Scientist: The target is the decarboxylase claH from Passalora fulva. The site is a mostly helical surface with an adjoining loop, and the design is a 67-residue minibinder.

Target sequence: MATATTTTATESPSNSGRRQARYLCLTILGYRKPGMSEEDYRNHMVNVSAPLTKDLMVKYGVKRWTQIHNQSETKALMSQLFDPQMCNLADYDCFSQVVFENIEDYKRMKQDPWYKKHLVGDHENFADTKRSQMTIGWVEEFVRDGQVVEGFKG

Starting binder: SEEKERALEFLIAKMYGLAALINEAVDYLNDNPDKSAEKYKKTKAKKDAYFRMAPIVDAQMQAVMRL

In silico complex, binder last:
């Protein structure tokens, strides 16, 4: 039961409200389209696809969307951090994370007519969709912008 | 407003146009890998120019959207 009201329906609490949401994260481990350079892959995602998508994500309550682009320069930095007991390097090109409170908001975003009209199929322009992998999991956060933070307390 | 929505649709269409041009250039460069050929060099320069235009279109889209 949730205490929050709403314009929604539901149910009862042990504290004065549900101020601390529990967040889900959809993660895509992306591989670039064959023949596409790592810089063209990054440029397409950052300068073309993200501008078309980010406002729709805000409309549907996405809390954070980030991408980490693994390029030759940053891969070379791994030699400075090498740990002989943990030395298996992953080979995906981009680690993309979308953070939201509930999966129904994400599902509604994918059903939005704007998404269907403009964004369906966009991944084929830059991604090897047959290799790319997805996960969904709970967010745990301990440090943000240099400060210790408290995470979700269930 | 209707004017804001039409302006955004126009800018989104421009972004899709850039994406199509980029994809054509990438496919050409992939199929024709001789980097010393003049058509290769010209195609790469166009692709790079299209990528430079995309942030400008994004900035225009953000200016249309109120903060």
């Amino acid at each position: 039961m949730a205490t929050a009201t709403t314009t929604t329906a539901t149910e009862s609490p042990s504290n004065s409200g549900r101020r601390q949401a529990r967040y889900l994260c959809l993660t895509i481990l992306g591989y670039r389209k064959p023949g596409m350079s790592e810089e063209d892959y990054r440029n397409h995602m950052v300068n073309v696809s993200a501008p078309l998508t980010k406002d729709l994500m805000v409309k549907y309550g996405v809390k954070r969307w980030t991408q980490i682009h693994n390029q030759s320069e940053t891969k070379a930095l791994m030699s400075q951090l090498f740990d002989p007991q943990m030395c298996n390097l992953a080979d995906y090109d981009c680690f993309s994370q979308v953070v939201f409170e509930n999966i129904e908001d994400y599902k509604r975003m994918k059903q939005d007519p704007w998404y269907k009209k403009h964004l369906v199929g966009d991944h084929e322009n830059f991604a090897d969709t047959k290799r790319s992998q997805m996960t969904i999991g709970w967010v745990e956060e301990f440090v943000r912008d240099g400060q210790v933070v408290e995470g979700f307390k269930g | 407003s209707e004017e804001k929505e039409r302006a955004l649709e126009f800018l989104i269409a421009k972004m899709y146009g850039l994406a199509a041009l980029i994809n054509e250039a990438v496919d050409y460069l992939n199929d024709n890998p001789d980097k010393s050929a003049e058509k290769y060099k010209k195609t790469k320069a166009k692709k790079d120019a299209y990528f430079r235009m995309a942030p400008i279109v994004d900035a225009q889209m953000q200016a249309v959207m109120r903060l």

How do they meet?

Colleague: The structures and binding effects here are inferred by computation rather than observed. The binder's first helix lays Ile12, Met15 and Tyr16 across a hydrophobic patch around target Leu52. Its second rests Phe51 against target Asp40, Asn43 and His44. Binder Asp27, Lys47 and Asp58 form salt bridges with target Lys33, Asp40 and Lys54, respectively.

Scientist: The first step mutates binder isoleucine 12 to tyrosine, isoleucine 22 to tyrosine, lysine 47 to phenylalanine and methionine 61 to phenylalanine. What happens?

Colleague: It scores far below the start, with no reliable placement on the target. Ile12 lies against target Leu52 and Trp114 beforehand, while Ile22 and Met61 only graze the surface. Aromatic crowding or losing Lys47's salt bridge could be responsible.

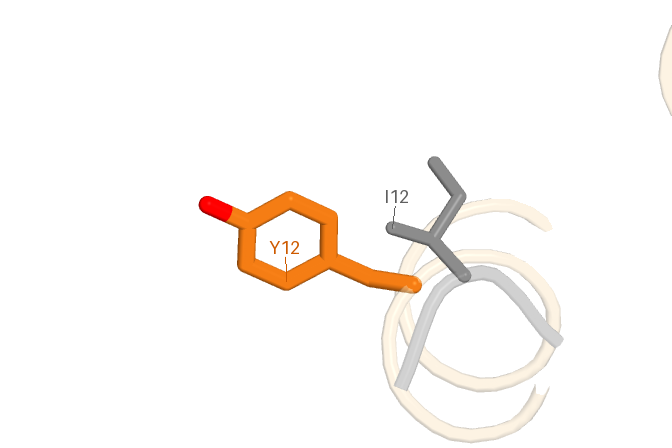
Isoleucine 12 to tyrosine, with the old side chain gray and the new orange; target residues, wherever drawn, are blue. Only one of the repeated predictions is pictured each time, with dashes for its possible hydrogen bonds; the description keeps to bonds found in a majority of the models.

Scientist: What about methionine 15 to phenylalanine, proline 55 to tryptophan, aspartate 58 to glycine and glutamine 62 to glutamate?

Colleague: The modelled interaction gets much weaker, and its geometry is uncertain. Larger rings may not fit where Met15 meets target Val48, Pro51 and Leu52, or where Pro55 meets target Asn47. Glycine also removes Asp58's charge and tends to loosen helices.

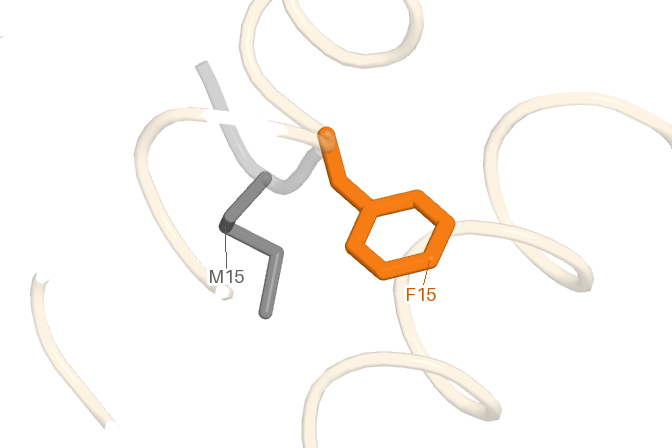
Binder methionine 15 to phenylalanine.

Scientist: And methionine 61 to phenylalanine alone?

Colleague: That is computed to be highly unfavorable. Met61 only brushes target Pro51, yet replacing it leaves no dependable pose. Perhaps a flexible chain fits where a rigid ring cannot.

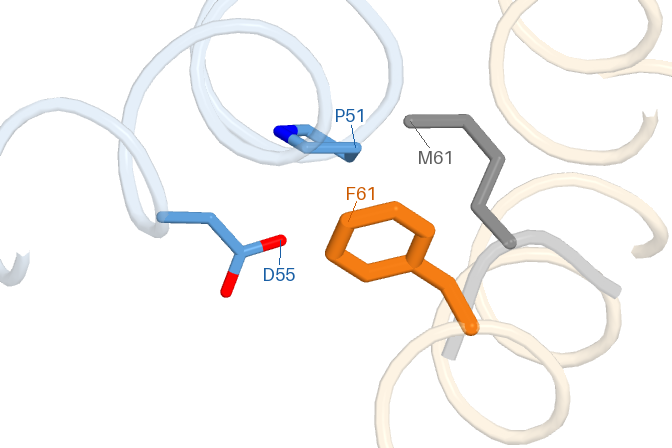
Methionine 61 to phenylalanine, with target Pro51 and Asp55.

Scientist: How does tyrosine 16 to valine fare?

Colleague: It scores far below the start. Tyr16 lies against target Leu52 and His118 and hydrogen-bonds to the latter's backbone. The variant cannot be placed confidently, but valine may be too short, and its beta branching suits helices poorly.

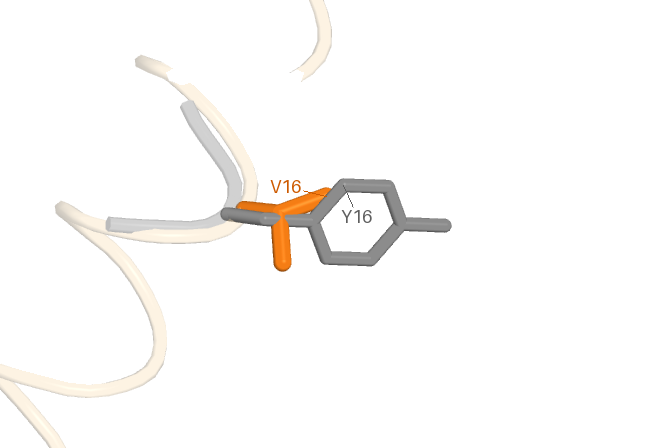
Binder tyrosine 16 to valine.

Scientist: And tyrosine 16 to leucine?

Colleague: This is expected to be a much stronger binder, and becomes the current lead. Leu16 keeps the packing against target Leu52 and His118 without the hydrogen bond. Binder Asn23 switches its hydrogen bond from target Asn125 to His44, and Met15 loses target Val48. Leucine plausibly reaches farther than valine while fitting more easily than tyrosine.

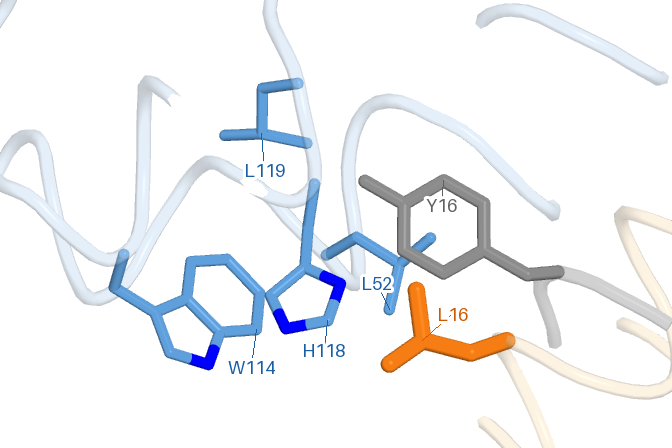
Tyrosine 16 to leucine, with target Leu52, Trp114, His118 and Leu119.

Scientist: From there, what of isoleucine 12 to threonine, leucine 29 to methionine, proline 55 to isoleucine and glutamine 62 to aspartate?

Colleague: It scores about level, so the current lead stays. Positions 12 and 55 still meet target Trp114 and Asn47, respectively, and 29 has no lasting partner. Asp62 gains a salt bridge to target Lys54, possibly offset as binder Leu16 loses target Leu52 and binder Ala54 loses target Asn47.

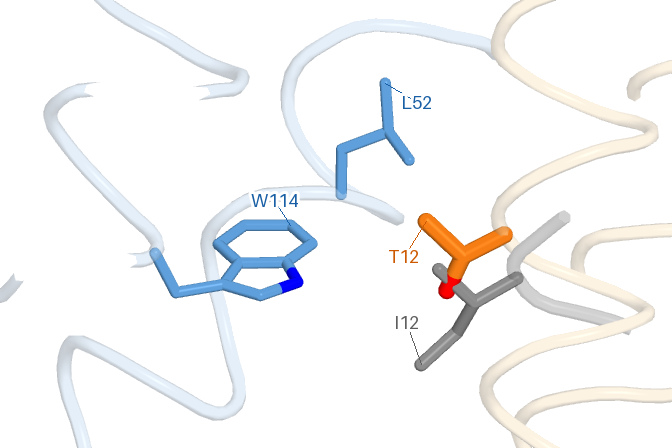
Isoleucine 12 to threonine, with target Leu52 and Trp114.

Scientist: Suppose we take asparagine 30 to isoleucine, lysine 47 to arginine, alanine 54 to valine and glutamine 62 to aspartate?

Colleague: The modelled interaction becomes far weaker, with no trustworthy pose. In the current lead, Lys47 pairs with target Asp40 and Ala54 sits against target Asn47. Bulkier replacements might disturb that fit, though this step isolates neither.

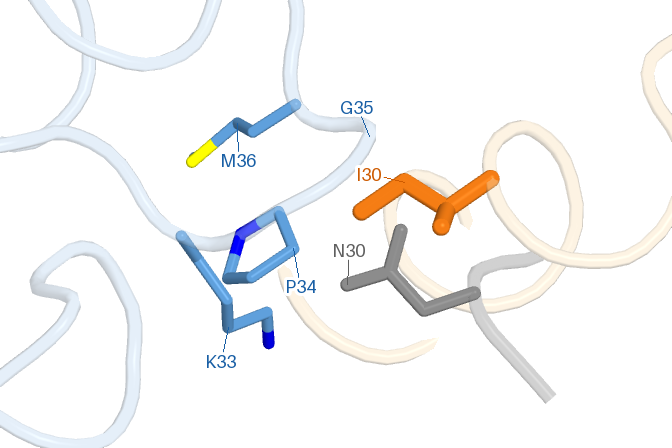
Asparagine 30 to isoleucine, with target Lys33, Pro34, Gly35 and Met36.

Scientist: What does glutamine 62 to serine do?

Colleague: It is computed to be roughly neutral and isn't kept. Both side chains merely skim target Lys54, which may be why the swap matters little.

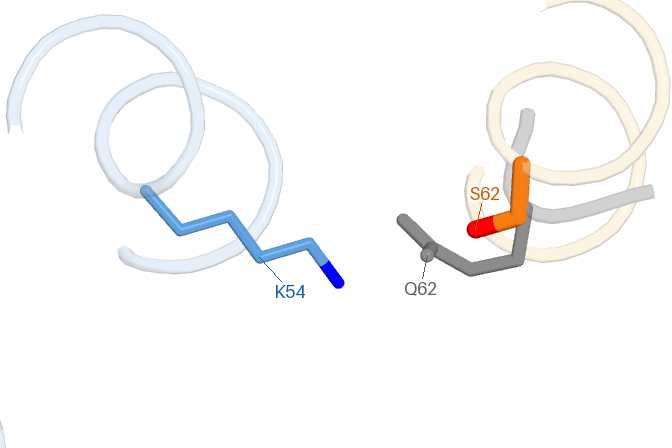
Glutamine 62 to serine, with target Lys54.

Scientist: How about leucine 16 to tyrosine, asparagine 23 to serine, phenylalanine 51 to alanine and alanine 54 to valine?

Colleague: That scores far below the current lead, and its placement is unresolved. It undoes the favorable leucine, shortens the side chain that hydrogen-bonds to target His44, and removes the ring covering target Asp40, Asn43 and His44. Any of these, or the valine, could contribute.

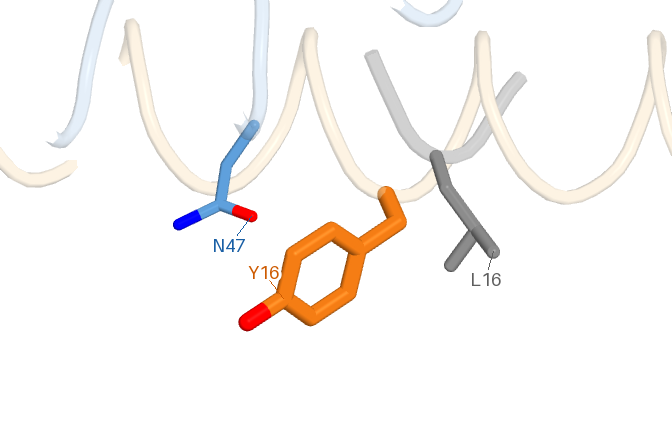
Leucine 16 to tyrosine, with target Asn47 and the old binder overlaid on the new pose.

Scientist: And methionine 15 to valine, isoleucine 22 to tyrosine, aspartate 27 to tryptophan and asparagine 30 to valine?

Colleague: A much weaker binder is expected, again without a credible pose. Tryptophan cannot replace Asp27's salt bridge to target Lys33, and valine may lack Met15's reach toward target Pro51 and Leu52.

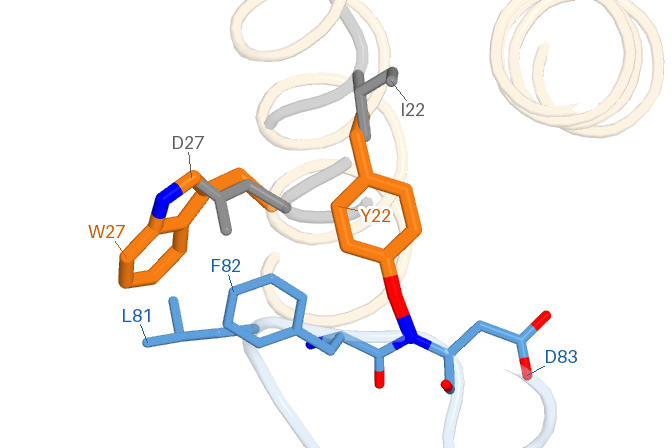
Isoleucine 22 to tyrosine and aspartate 27 to tryptophan, with target Leu81, Phe82 and Asp83 and the old binder overlaid on the new pose.

Scientist: What about isoleucine 12 to threonine, leucine 29 to methionine, asparagine 30 to isoleucine and glutamine 62 to aspartate?

Colleague: The modelled interaction gets stronger, making this the current lead. Where Asn30 only grazes the target loop, Ile30 settles against its Lys33, Gly35 and Met36. Asp62 pairs with target Lys54, Thr12 keeps target Trp114, and Phe51 gains target Val48. Met29 has no steady contact.

The earlier neutral combination shares all these mutations except Ile30, suggesting that loop packing helps, although it also changes Pro55, so the comparison is imperfect.

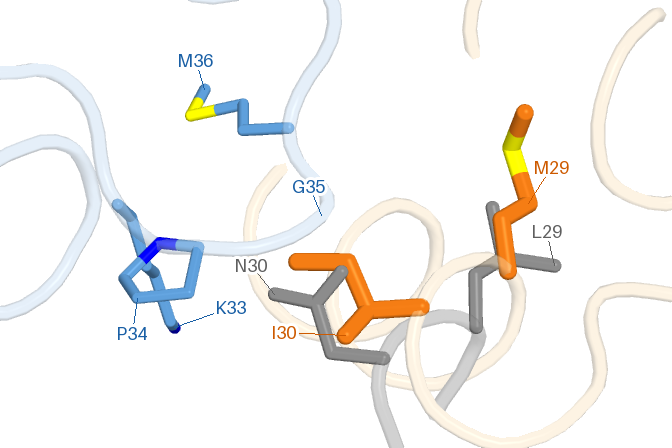
Asparagine 30 to isoleucine and leucine 29 to methionine, with target Lys33, Pro34, Gly35 and Met36.

Scientist: Next, valine 26 to asparagine, isoleucine 30 to lysine, alanine 54 to valine and proline 55 to glutamate?

Colleague: Together they are computed to be very unfavorable, leaving the pose in doubt. Binder Val26 and Ile30 both lean on target Met36, so polar replacements may spoil that packing, and target Lys33 could repel the lysine. The other mutations alter residues facing target Asn47.

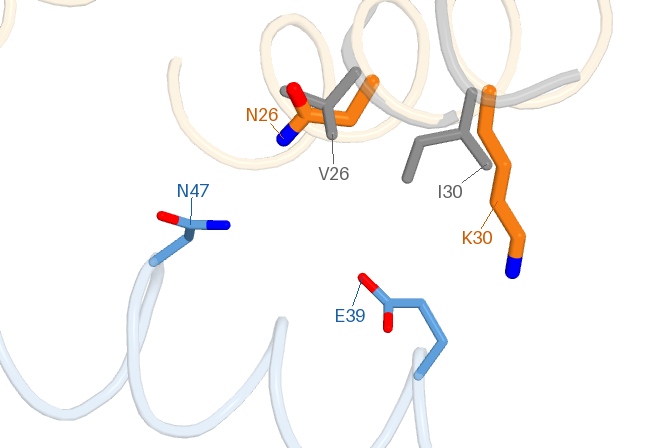
Isoleucine 30 to lysine and valine 26 to asparagine, with target Glu39 and Asn47.

Scientist: What follows from threonine 12 to valine, phenylalanine 51 to leucine, aspartate 62 to serine and arginine 66 to lysine?

Colleague: It scores far below the current lead. Leu51 keeps target Asn43 but loses Asp40, His44 and Val48, while Ser62 gives up the salt bridge to target Lys54. Val12 still meets target Trp114, and position 66 remains unengaged. The losses at 51 and 62 seem the likeliest causes.

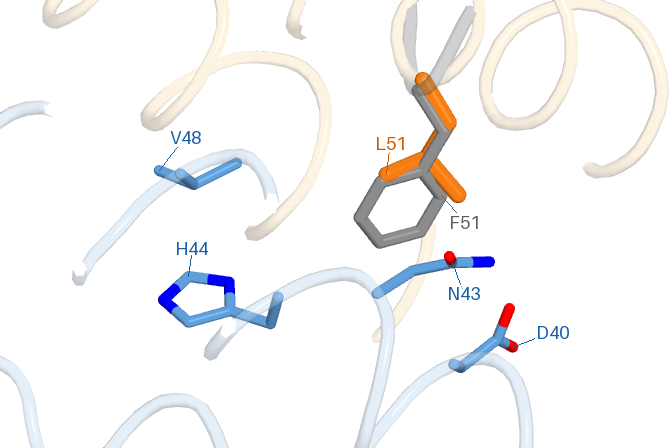
Phenylalanine 51 to leucine, with target Asp40, Asn43, His44 and Val48.

Scientist: And arginine 66 to lysine by itself?

Colleague: It scores above the current lead and replaces it. Neither side chain steadily touches the target, and binder Phe51 loses target Val48, so the contacts don't explain the gain.

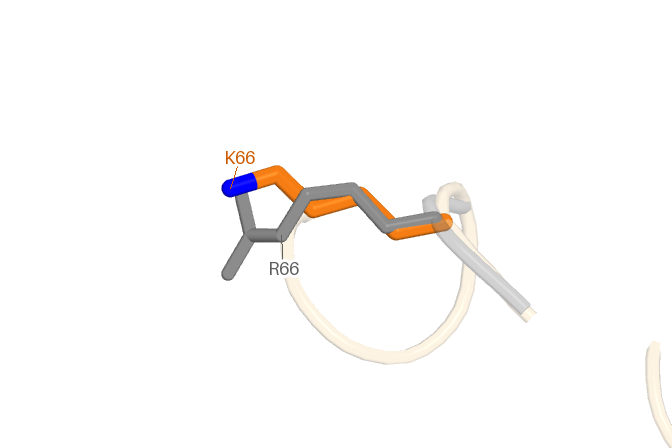
Binder arginine 66 to lysine.

Scientist: What about alanine 19 to leucine?

Colleague: The modelled interaction is essentially unchanged, so alanine stays. Leu19 presses against target Val48, which alanine hardly reaches, and binder Met15 and Phe51 join it. However, Asn23 loses its hydrogen bond to target His44 and Ile30 loses target Met36, perhaps cancelling the benefit.

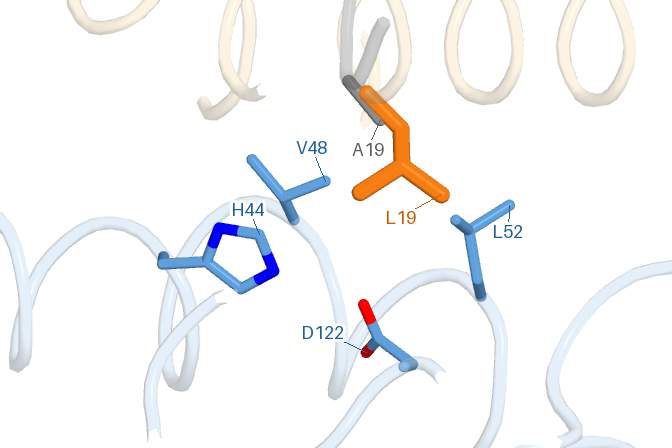
Alanine 19 to leucine, with target His44, Val48, Leu52 and Asp122.

Scientist: Which design ranks highest overall?

Colleague: The one carrying Thr12, Leu16, Met29, Ile30, Asp62 and Lys66. It scores far above the start, with a confidently predicted interface.

Its sequence is: SEEKERALEFLTAKMLGLAALINEAVDYMIDNPDKSAEKYKKTKAKKDAYFRMAPIVDAQMDAVMKL

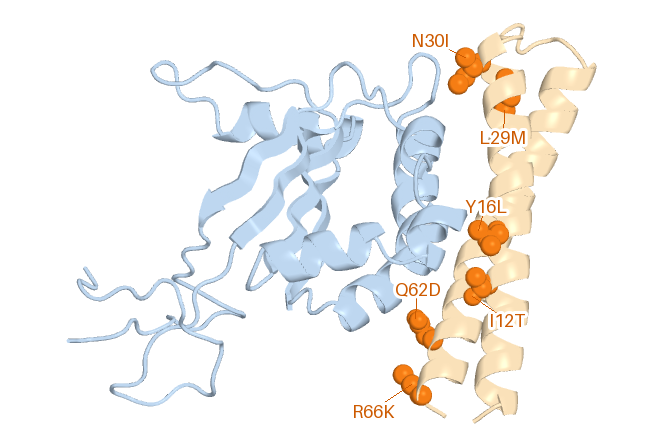
The final complex, with the target pale blue, the binder pale orange and side chains differing from the start as orange spheres.

Scientist: So what does this target want from a binder?

Colleague: On the first helix, the predictions favor leucine at 16 against target Leu52 and His118, the clearest individual gain. Beside it, methionine at 15 covers target Pro51 and Leu52, and threonine or isoleucine at 12 meets target Trp114. Asparagine at 23 hydrogen-bonds to target His44, while branched hydrophobic residues at 26 and 30 cover the loop around target Met36.

On the second helix, they favor phenylalanine at 51 over target Asp40, Asn43 and His44, a small residue at 54 beside target Asn47, and Met65 retained against target Asp55. Charges are complementary: Asp27 for target Lys33, Lys47 for target Asp40, and Asp58 and Asp62 for target Lys54. Lysine is preferred to arginine at 66, for no evident reason.

The predictions argue against valine or tyrosine at 16 and phenylalanine at 61. Shrinking Phe51, removing salt bridges, or introducing tyrosine at 22 or valine at 54 also looks risky, though that evidence comes only from combined mutations.